# Editing a minibinder against an EthD domain-containing protein

Target, an EthD domain-containing protein from Herpotrichiellaceae: MAPVRIYALITKSGELSDEEFHRYWSQEHPKVWLNIEAVKLHITFYSQFHVDKQAQTGLSPLGVPLGQFDGVAIMEADSLETFLEVYQGKDFLKVVLPDEQKFIDHDKSFVMFGHQEDKKVGGEVLVNI

Starting design, a 90-residue minibinder: EVSARLDEPDSEVELPVHFPDMDPDEIVAIKVLRDDGKIYIAAKDLKTGKMRLLAQAPVDPDKPVDVVVSYKDRKYEVKVDGKKLKVRNN

Backbone model:
């Protein structure tokens, strides 16, 4: 059984400032998401990548095309089937989705499923070179 | 428009629908969940899988609940027992 890696590319709600988005997502949303029983059972890894808009401001005048996402939620589950059980459960609709709608623009956010291949971790190269 | 009647207090329905104002290739499922004294109405885009909670409201546990969902000018309208609910925009 091969685990799946899930990347959710998140665009913030237009109703929030960057600061409000990052604070809510960092400090409040995990309390909602991680207390869902299906998440406790099936999500084996959960991490958040917060885009640093301030660090990126110097790149735009140089013509570097900047991404439009505000963050990436990174997850693992034992299978796509077990991940979909989280998404299809009534707690997702009743609890998770309303919470996400406070800070995520779902029309401009996307999910990708795949497998993670690590090539170097810390100082250790994991492939033959 | 699409309508549903939920007689049981812990029940749900899912209704595939193509509303007239949608693009020709758009199709959604309207999901109605009645649970724990409330009713929840969501739309799932069947091409992309994106789901959006449209509205929720308390309901009388001892009575059937009628839900009507319509779509016009790129916006949903939700009525529960004839009463228009505030629709969430995200």
């Amino acid at each position: 059984m091969a685990p799946v890696r899930i990347y959710a590319l998140i665009t913030k709600s237009g109703e929030l400032s960057d600061e409000e988005f990052h604070r809510y997502w960092s400090q409040e949303h995990p309390k909602v998401w991680l207390n869902i029983e299906a998440v406790k059972l099936h999500i084996t890894f959960y991490s958040q990548f917060h885009v640093d808009k301030q660090a990126q401001t110097g790149l735009s005048p140089l013509g570097v095309p900047l991404g439009q996402f505000d963050g990436v939620a990174i997850m693992e589950a034992d299978s796509l089937e077990t991940f979909l059980e989280v998404y299809q459960g009534k707690d997702f609709l009743k609890v998770v989705l309303p919470d996400e709608q406070k800070f995520i623009d779902h029309d401009k956010s996307f999910v990708m499923f795949g497998h993670q291949e690590d090539k170097k971790v810390g100082g250790e190269v994991l492939v033959n070179i | 428009e699409v309508s549903a009647r939920l007689d049981e207090p812990d029940s749900e329905v899912e209704l595939p629908v193509h509303f007239p104002d949608m693009d020709p290739d758009e199709i959604v499922a309207i999901k109605v969940l009645r649970d724990d004294g409330k009713i929840y109405i969501a739309a799932k885009d069947l091409k992309t899988g994106k789901m959006r909670l449209l509205a929720q409201a308390p309901v009388d546990p001892d009575k059937p609940v009628d839900v009507v969902v319509s779509y016009k000018d790129r916006k949903y309208e939700v009525k529960v027992d004839g009463k228009k609910l505030k629709v969430r925009n995200n």

The site lay mainly along a helical stretch of the target, where nonpolar F92, L93, L97 and P98 sat among K90, K94 and Q101. The starting binder met it with strands 3, 4 and 5. Binder residues K31, L33, Y40, M51 and L53 packed against this stretch, and binder D35 formed salt bridges with target K90 and K94. Farther along, binder K50 lay against target F110 and hydrogen-bonded to the backbone of target H106 and S109.

All structures and binding effects described here were inferred by computation, and none was measured. Each mutant was made from the best design so far, called the baseline, and compared with it.

## Mutant 1: M51E and L53K

These edits placed charges at two hydrophobic positions on binder strand 5. M51 had packed against target F92 and L97. L53 had touched target L93, L97 and P98, and its backbone had hydrogen-bonded to target Q101.

Predicted binding was sharply reduced, and the starting design remained the baseline. The mutant could not be placed on the target with confidence. Charged groups give up favorable interactions with water when buried, and this nonpolar patch probably offered little in return. Because the edits came together, their separate costs were unknown.

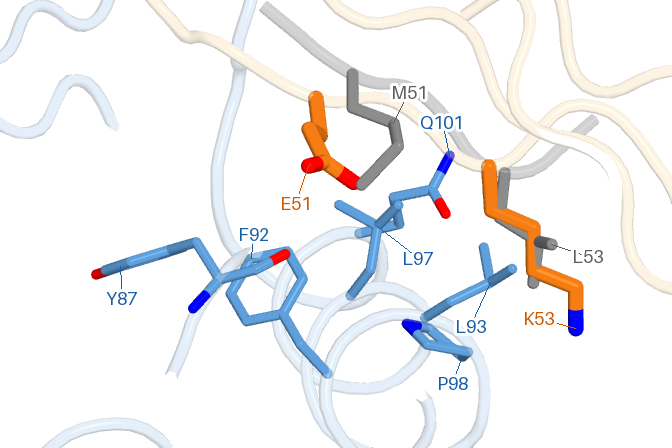
Binder edits M51E and L53K are shown near target F92, L93, L97, P98 and Q101, with old side chains in gray, new ones in orange and target residues in blue. These views use one predicted model apiece and draw its polar contacts as dashes; a bond that most other predictions lack is treated as absent in the text.

## Mutant 2: D62G

This edit removed the side chain of D62, a binder loop residue with no steady contact with the target.

Predicted binding was unchanged, and the baseline stayed. G62 made no steady contact either. Glycine allows a loop more freedom, but neither that freedom nor the lost charge seemed to matter to the interface.

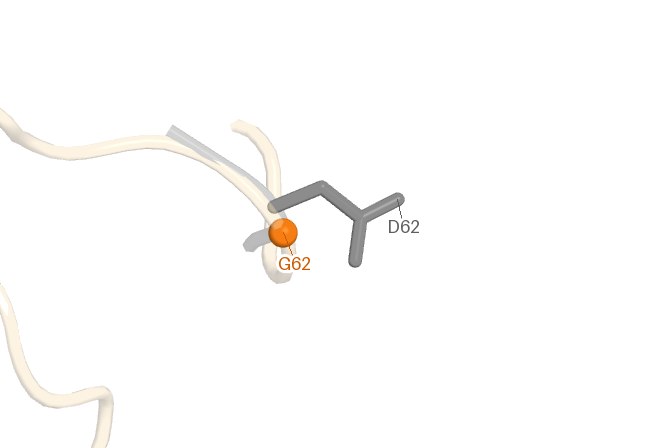
The binder's D62G edit is shown, with no target residue near enough to draw.

## Mutant 3: G49L

G49 lay on binder strand 5, next to K50, but had no lasting contact of its own. The edit gave it a branched hydrophobic side chain.

The mutant performed about as well as the baseline in silico and was not kept. L49 did not engage the target. Elsewhere, binder N90 gained a hydrogen bond to the backbone of target I104, without evident benefit. Being next to an interface residue in sequence was apparently not enough to make a position useful.

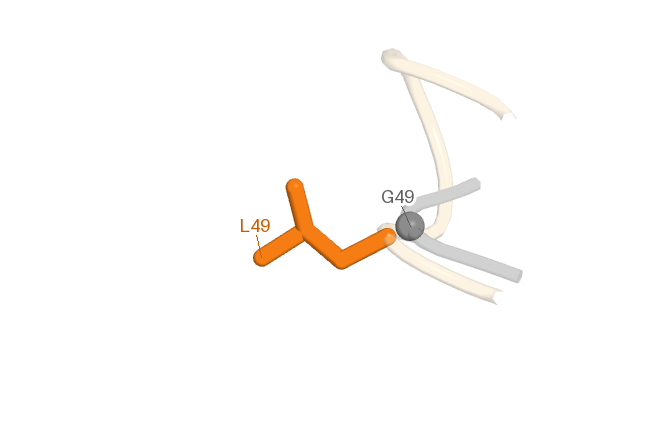
The close-up shows binder G49L, with no target residue within drawing range.

## Mutant 4: K31P

On binder strand 3, K31 had packed against target L93, as the hydrocarbon stem of a lysine can. The edit replaced it with proline.

The mutant underperformed in silico and was set aside. No reliable bound arrangement emerged. Proline lacks a backbone amide hydrogen and restricts backbone angles, so it may have distorted a strand that also carried binder L33 and D35.

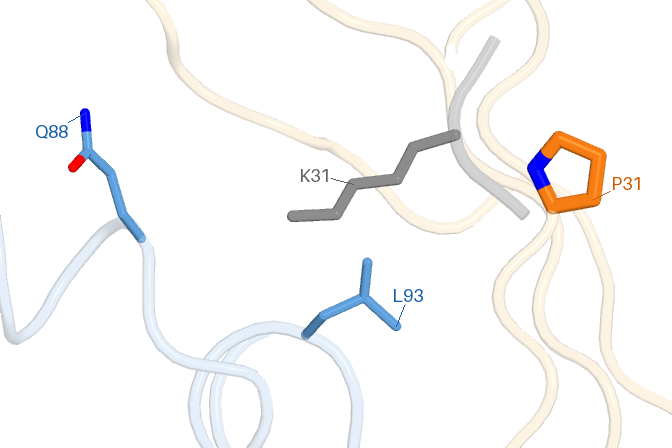
Binder K31P is shown near target Q88 and L93, with the mutant laid onto the earlier design's pose.

## Mutant 5: Y40R

Y40, on binder strand 4, had rested against target L93 and K94. The edit exchanged its aromatic ring for a flexible, positively charged side chain.

Predicted binding fell steeply, so Y40 was retained. The mutant's position on the target was uncertain. A tyrosine ring can cover both a leucine and the stem of a lysine. Arginine probably supplied a poorer packing surface while bringing a like charge close to target K94.

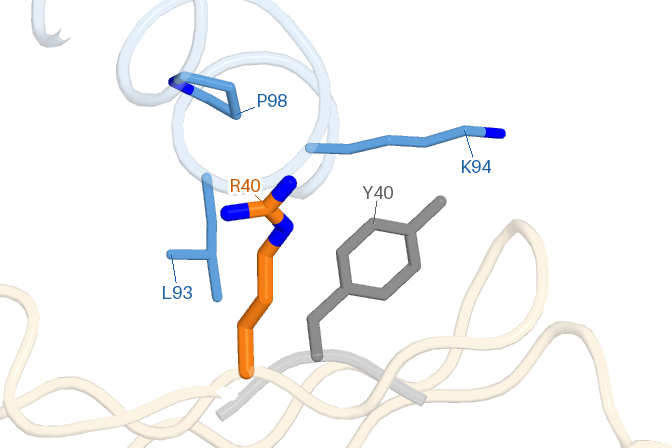
Binder Y40R is shown beside target L93, K94 and P98.

## Mutant 6: R88A

R88 sat in a loop near the binder's C terminus and only grazed target P98 and Q101. The edit cut it back to a methyl group.

Predicted binding was improved, and R88A entered the baseline. A88 made only faint contact with target Q101, so new packing did not explain the gain. One possibility was that arginine had contributed little while holding a positive charge near a lysine-rich helix.

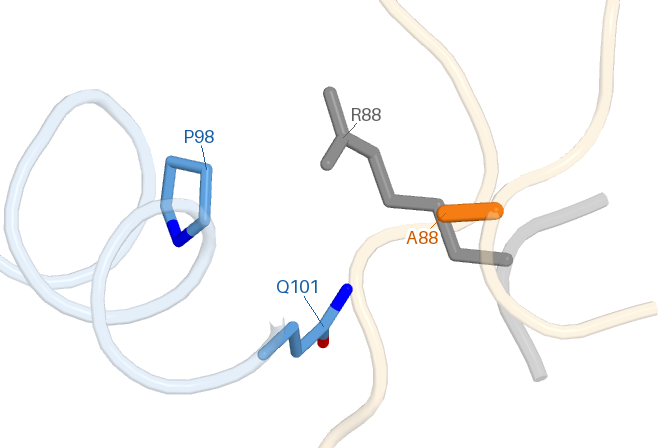
Binder R88A is shown with target P98 and Q101.

## Mutant 7: L53F

This edit enlarged binder residue 53 while keeping it nonpolar. The leucine had packed against target L93, L97 and P98, with a backbone hydrogen bond to target Q101.

The mutant outperformed the baseline in silico and replaced it. F53 kept the hydrogen bond and packed against target L97 and P98, though no longer against L93. Binder D36 gained a salt bridge with target K94, binder N89 gained a hydrogen bond to target Q101, and binder M51 lost its contact with target L97.

Aromatic rings often pack well against proline, which may have suited F53 to target P98. The changes elsewhere suggested that a small shift of the whole interface also contributed.

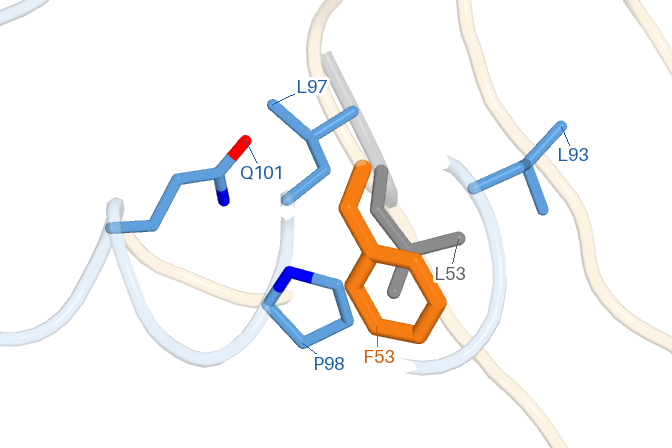
Binder L53F is shown among target L93, L97, P98 and Q101.

## Mutant 8: M51F

In the baseline, binder M51 now packed against target L93. The edit introduced a phenylalanine here, two positions along the strand from F53.

Predicted binding was greatly reduced, and M51 stayed. F51 packed against target F92 and L97 instead, while binder N89 lost its hydrogen bond to target Q101. These contacts alone did not account for so large a drop. Methionine can bend to fit an uneven surface, whereas a rigid ring may have forced a less favorable fit on its neighbors.

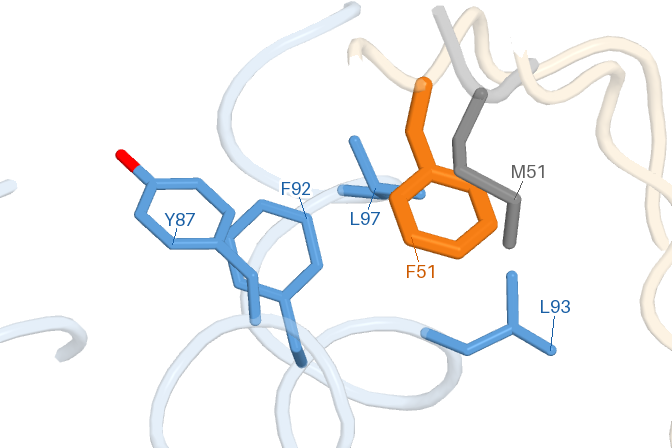
Binder M51F is shown with target Y87, F92, L93 and L97.

## Mutant 9: D36L and F53Y

One edit replaced binder D36, the loop residue paired with target K94, with leucine. The other added a hydroxyl to binder F53, which had lain against target L97 and P98 and hydrogen-bonded through its backbone to Q101.

The mutant badly underperformed in silico, and neither edit was kept. It had no dependable binding pose. Leucine could not form the salt bridge, and the tyrosine hydroxyl may have lacked room or a polar partner. Either edit, or both, could have caused the loss.

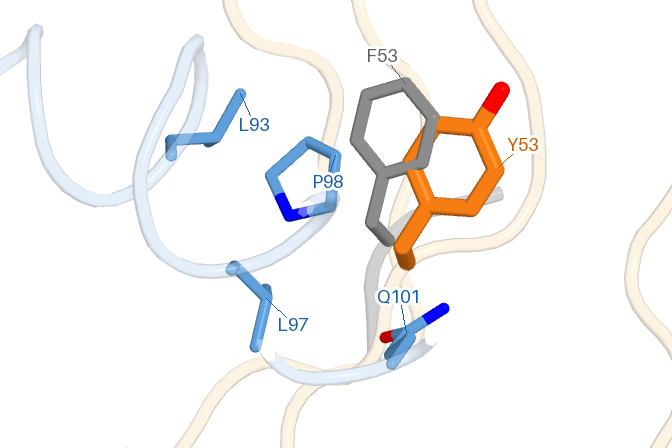
Binder F53Y is shown near target L93, L97, P98 and Q101, with the mutant superimposed on the earlier design's pose.

## Mutant 10: K31I

Binder K31, which packed against target L93, was changed to isoleucine, a nonpolar residue common in strands.

Predicted binding held level, and the baseline kept its lysine. I31 packed against the same target leucine. Together with K31P, this suggested that the position needed a hydrocarbon surface on a regular strand backbone, and that the positive charge was dispensable.

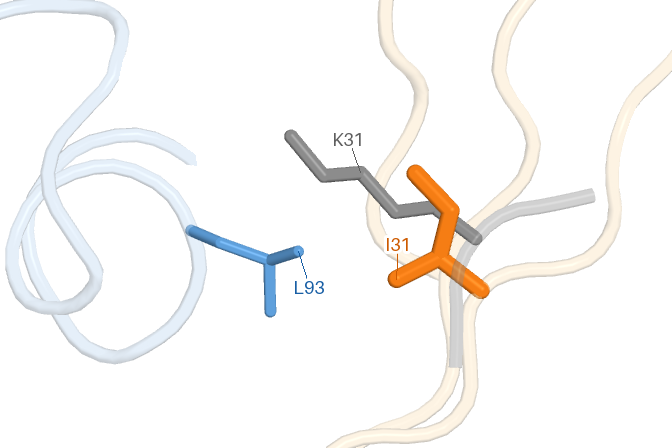
Binder K31I is shown against target L93.

## Mutant 11: L33D and R52M

Binder L33, on strand 3, had packed against target K90 and K94, while binder R52, on strand 5, had only brushed target L97 and Q101. The edits made the first acidic and the second nonpolar.

A large reduction in predicted binding followed, and the baseline stood. No bound pose could be assigned with confidence. Although aspartate might have been expected to attract the lysines, leucine had probably been covering their hydrocarbon stems, a job poorly suited to a short, charged side chain. A cost from R52M could not be excluded.

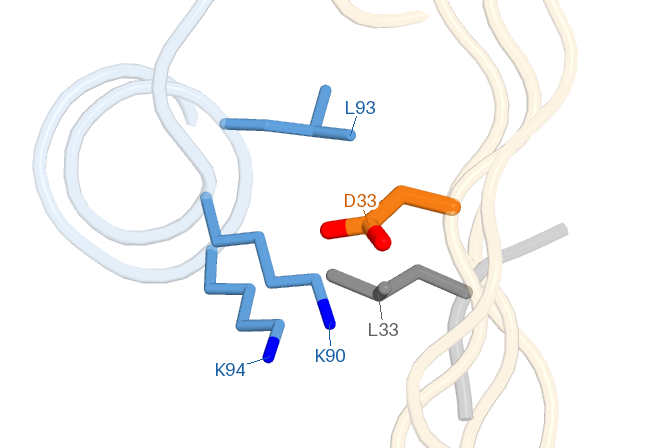
Binder L33D is shown near target K90, L93 and K94.

## Mutant 12: L33G and R52Q

The same binder positions were edited differently. L33, which lay against target K90 and K94, lost its side chain, and R52, at the fringe of target L97 and Q101, became a neutral glutamine.

This mutant fell far below the baseline in silico and was dropped. Its placement on the target was also unresolved. Glycine offers almost no packing surface and tends to destabilize strands. Loss of L33 was the simplest explanation for this mutant and the previous one, but both also lacked R52, so the positions were never separated.

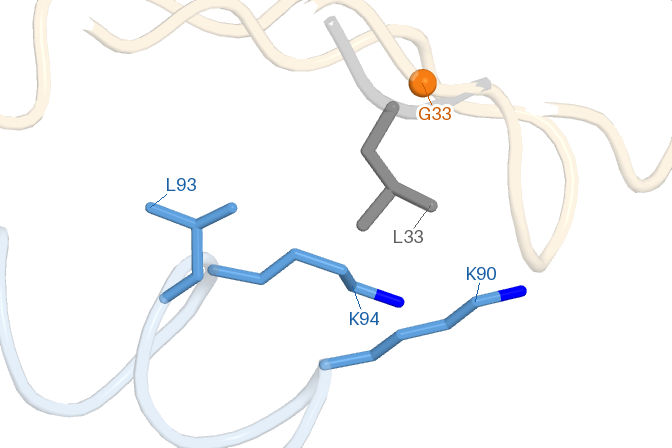
Binder L33G is shown with target K90, L93 and K94.

## Mutant 13: D10I

D10 occupied a binder loop and had no persistent contact with the target. The edit made it hydrophobic.

There was no appreciable change in predicted binding, and the edit was not adopted. I10 just reached target K90, probably too lightly to bury a useful amount of surface.

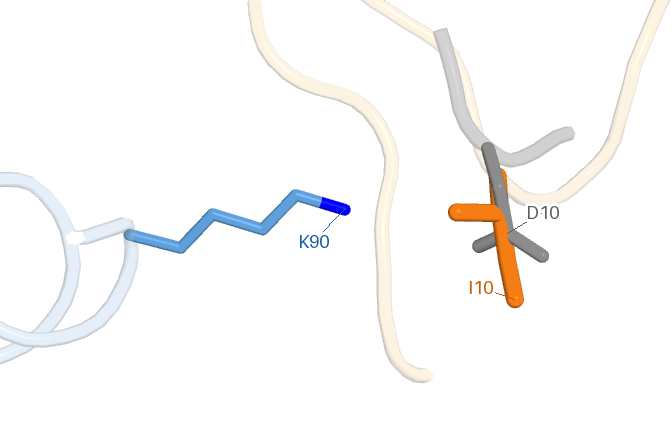
Binder D10I is shown near target K90.

## Mutant 14: D62G and A88M

This mutant combined two binder loop edits. D62 had made no steady contact, and A88 had only skimmed target Q101.

Predicted binding was improved, and both edits were carried into the baseline. G62 stayed clear of the target, whereas M88 packed against target P98, Q101 and K102. Binder M51 regained contact with target L97, and binder N89 lost a hydrogen bond to the backbone of target Q101.

Since D62G alone had made no difference on an earlier baseline, A88M was the likely source of the gain. The order at this position, methionine above alanine above arginine, suggested that a long side chain helped when it could lie along the helix without bringing a positive charge near target K102.

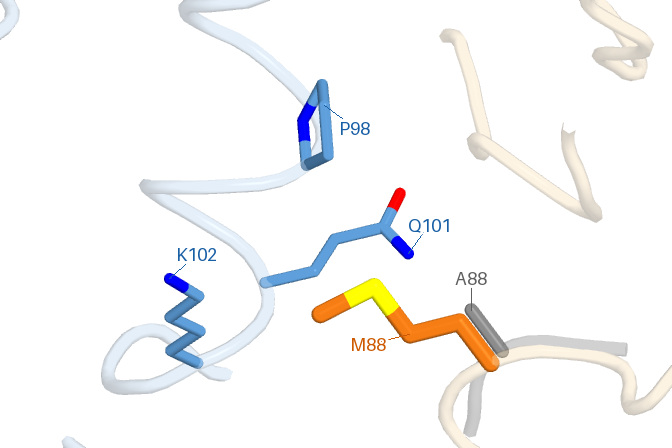
Binder A88M is shown alongside target P98, Q101 and K102.

## Mutant 15: D81N

D81 was a binder loop residue that did not steadily touch the target. The edit removed its charge while nearly preserving its shape.

In silico, the mutant and the baseline were about equal, so D81 remained. N81 also stayed out of contact, and the charge seemed unimportant this far from the site.

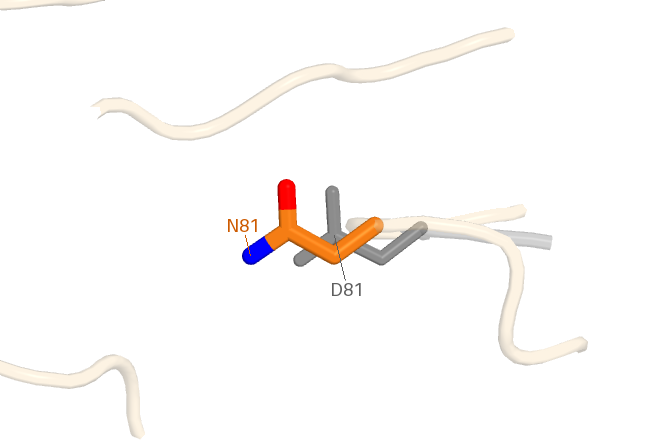
Binder D81N is shown, with no target residue close enough to appear.

## Mutant 16: I39V

This edit shortened I39, on binder strand 4, by one carbon. Unlike its neighbor Y40, it had no regular contact with the target.

Predicted binding was essentially unchanged, and the baseline was retained. V39 made no steady contact either. Adjacent side chains in a strand point to opposite faces, so this one probably faced away from the site.

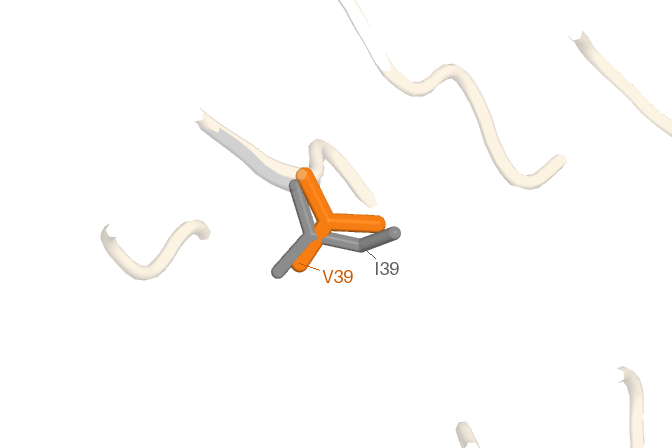
The view shows binder I39V, with no target residue near enough to include.

## Mutant 17: S3T

S3, on binder strand 1, lay outside the interface. The edit added a methyl group and kept the hydroxyl.

The mutant matched the baseline in silico and was not taken forward. T3 remained outside the interface. Threonine generally favors strands more than serine does, but any such benefit did not show in predicted binding.

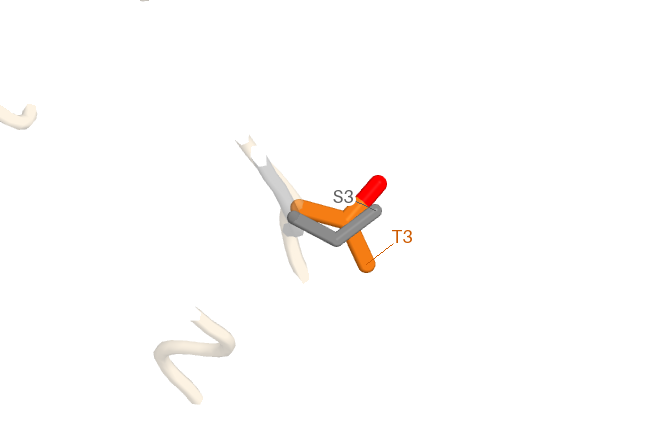
Binder S3T is shown, with the target too distant to draw.

## Mutant 18: L15Y

On binder strand 2, L15 had no sustained contact with the target. The edit substituted a larger, aromatic side chain.

Predicted binding stayed about the same, and the leucine was kept. Y15 found no partner on the target, and the extra bulk appeared to be accommodated without disturbing the binding face.

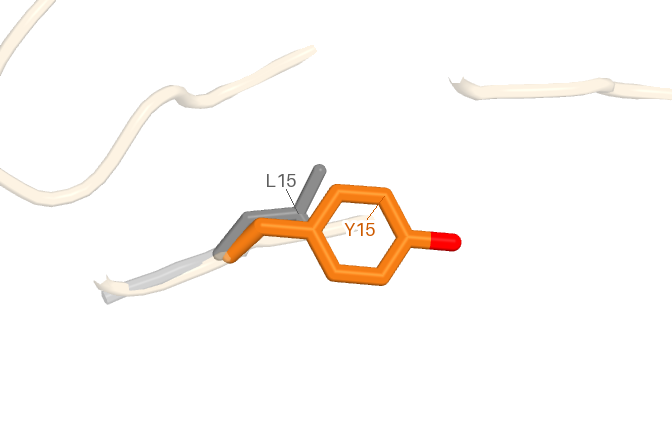
The close-up shows binder L15Y, with no target residue in range.

## Mutant 19: F53V

Binder F53 had packed against target L97 and P98, with its backbone hydrogen-bonded to target Q101. The edit substituted the much smaller valine.

Predicted binding was strongly reduced, and F53 was retained. V53 kept the same partners, and binder L33 gained contact with target L93. However, the salt bridge between binder D36 and target K94 disappeared, binder A42 parted from target L93, and binder M88 no longer packed against target Q101.

Valine probably filled too little space to hold the surrounding interface in place. That reading fitted the advantage of phenylalanine over leucine, and illustrated that side chains with the same partners need not fit equally well.

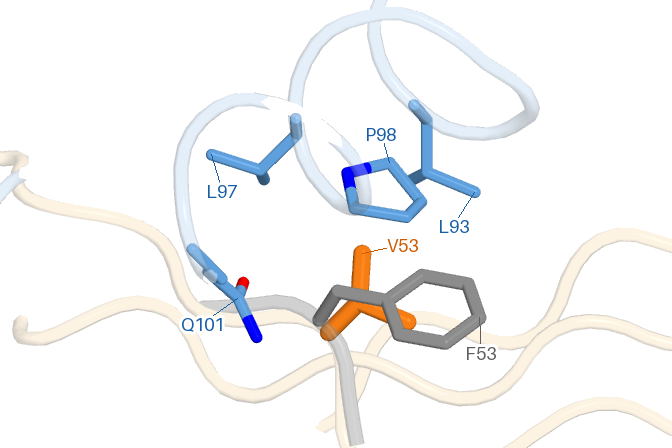
Binder F53V is shown with target L93, L97, P98 and Q101.

## The resulting design

Mutant 14 was the best design overall. It differed from the start by L53F, D62G and R88M, the last reached by way of alanine. It far outperformed the starting design in silico, and its interface was predicted with confidence.

Its sequence: EVSARLDEPDSEVELPVHFPDMDPDEIVAIKVLRDDGKIYIAAKDLKTGKMRFLAQAPVDPGKPVDVVVSYKDRKYEVKVDGKKLKVMNN

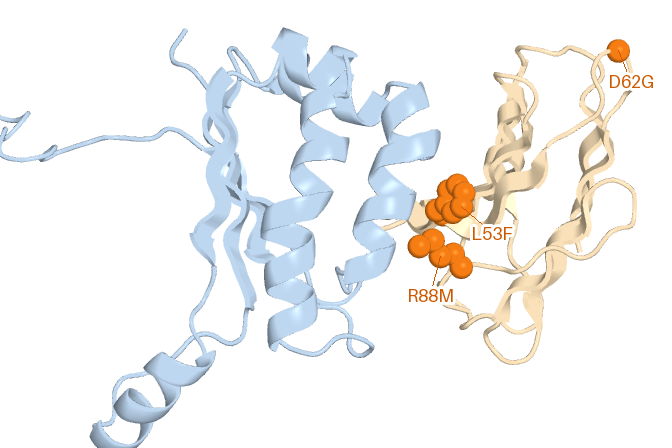
The whole final complex is shown with the target in pale blue, the binder in pale orange and side chains that differ from the start as orange spheres.

## What the target wants from a binder

The predictions favored close, nonpolar packing over target L93, L97 and P98. Binder position 53 did best with phenylalanine, against L97 and P98, and position 51 with flexible methionine, against L93 and L97. Binder Y40 and A42 also covered target L93, as did position 31, where lysine and isoleucine served equally. At binder position 88, a long, uncharged methionine reaching target P98, Q101 and K102 was preferred.

Target K90 and K94 appeared to need both packing and charge pairing. Binder L33 lay against both and Y40 against K94, while binder D35 formed salt bridges with both and D36 with K94. Hydrogen bonds ran from binder N89 and the F53 backbone to target Q101, and from binder K50 to the backbone of target H106 and S109. Of these binder residues, D35, A42, K50 and N89 were never edited, and L33 and D36 changed only in pairs with other positions, so their individual importance was less certain.

The predictions disfavored proline at binder position 31, arginine at 40 or 88, phenylalanine at 51, valine at 53, and charges placed together at 51 and 53. Edits at positions with little or no target contact, such as 3, 15, 39 and 81, left predicted binding unchanged. The computed gains came from fitting side chains in size, shape and charge to the helical surface around target P98.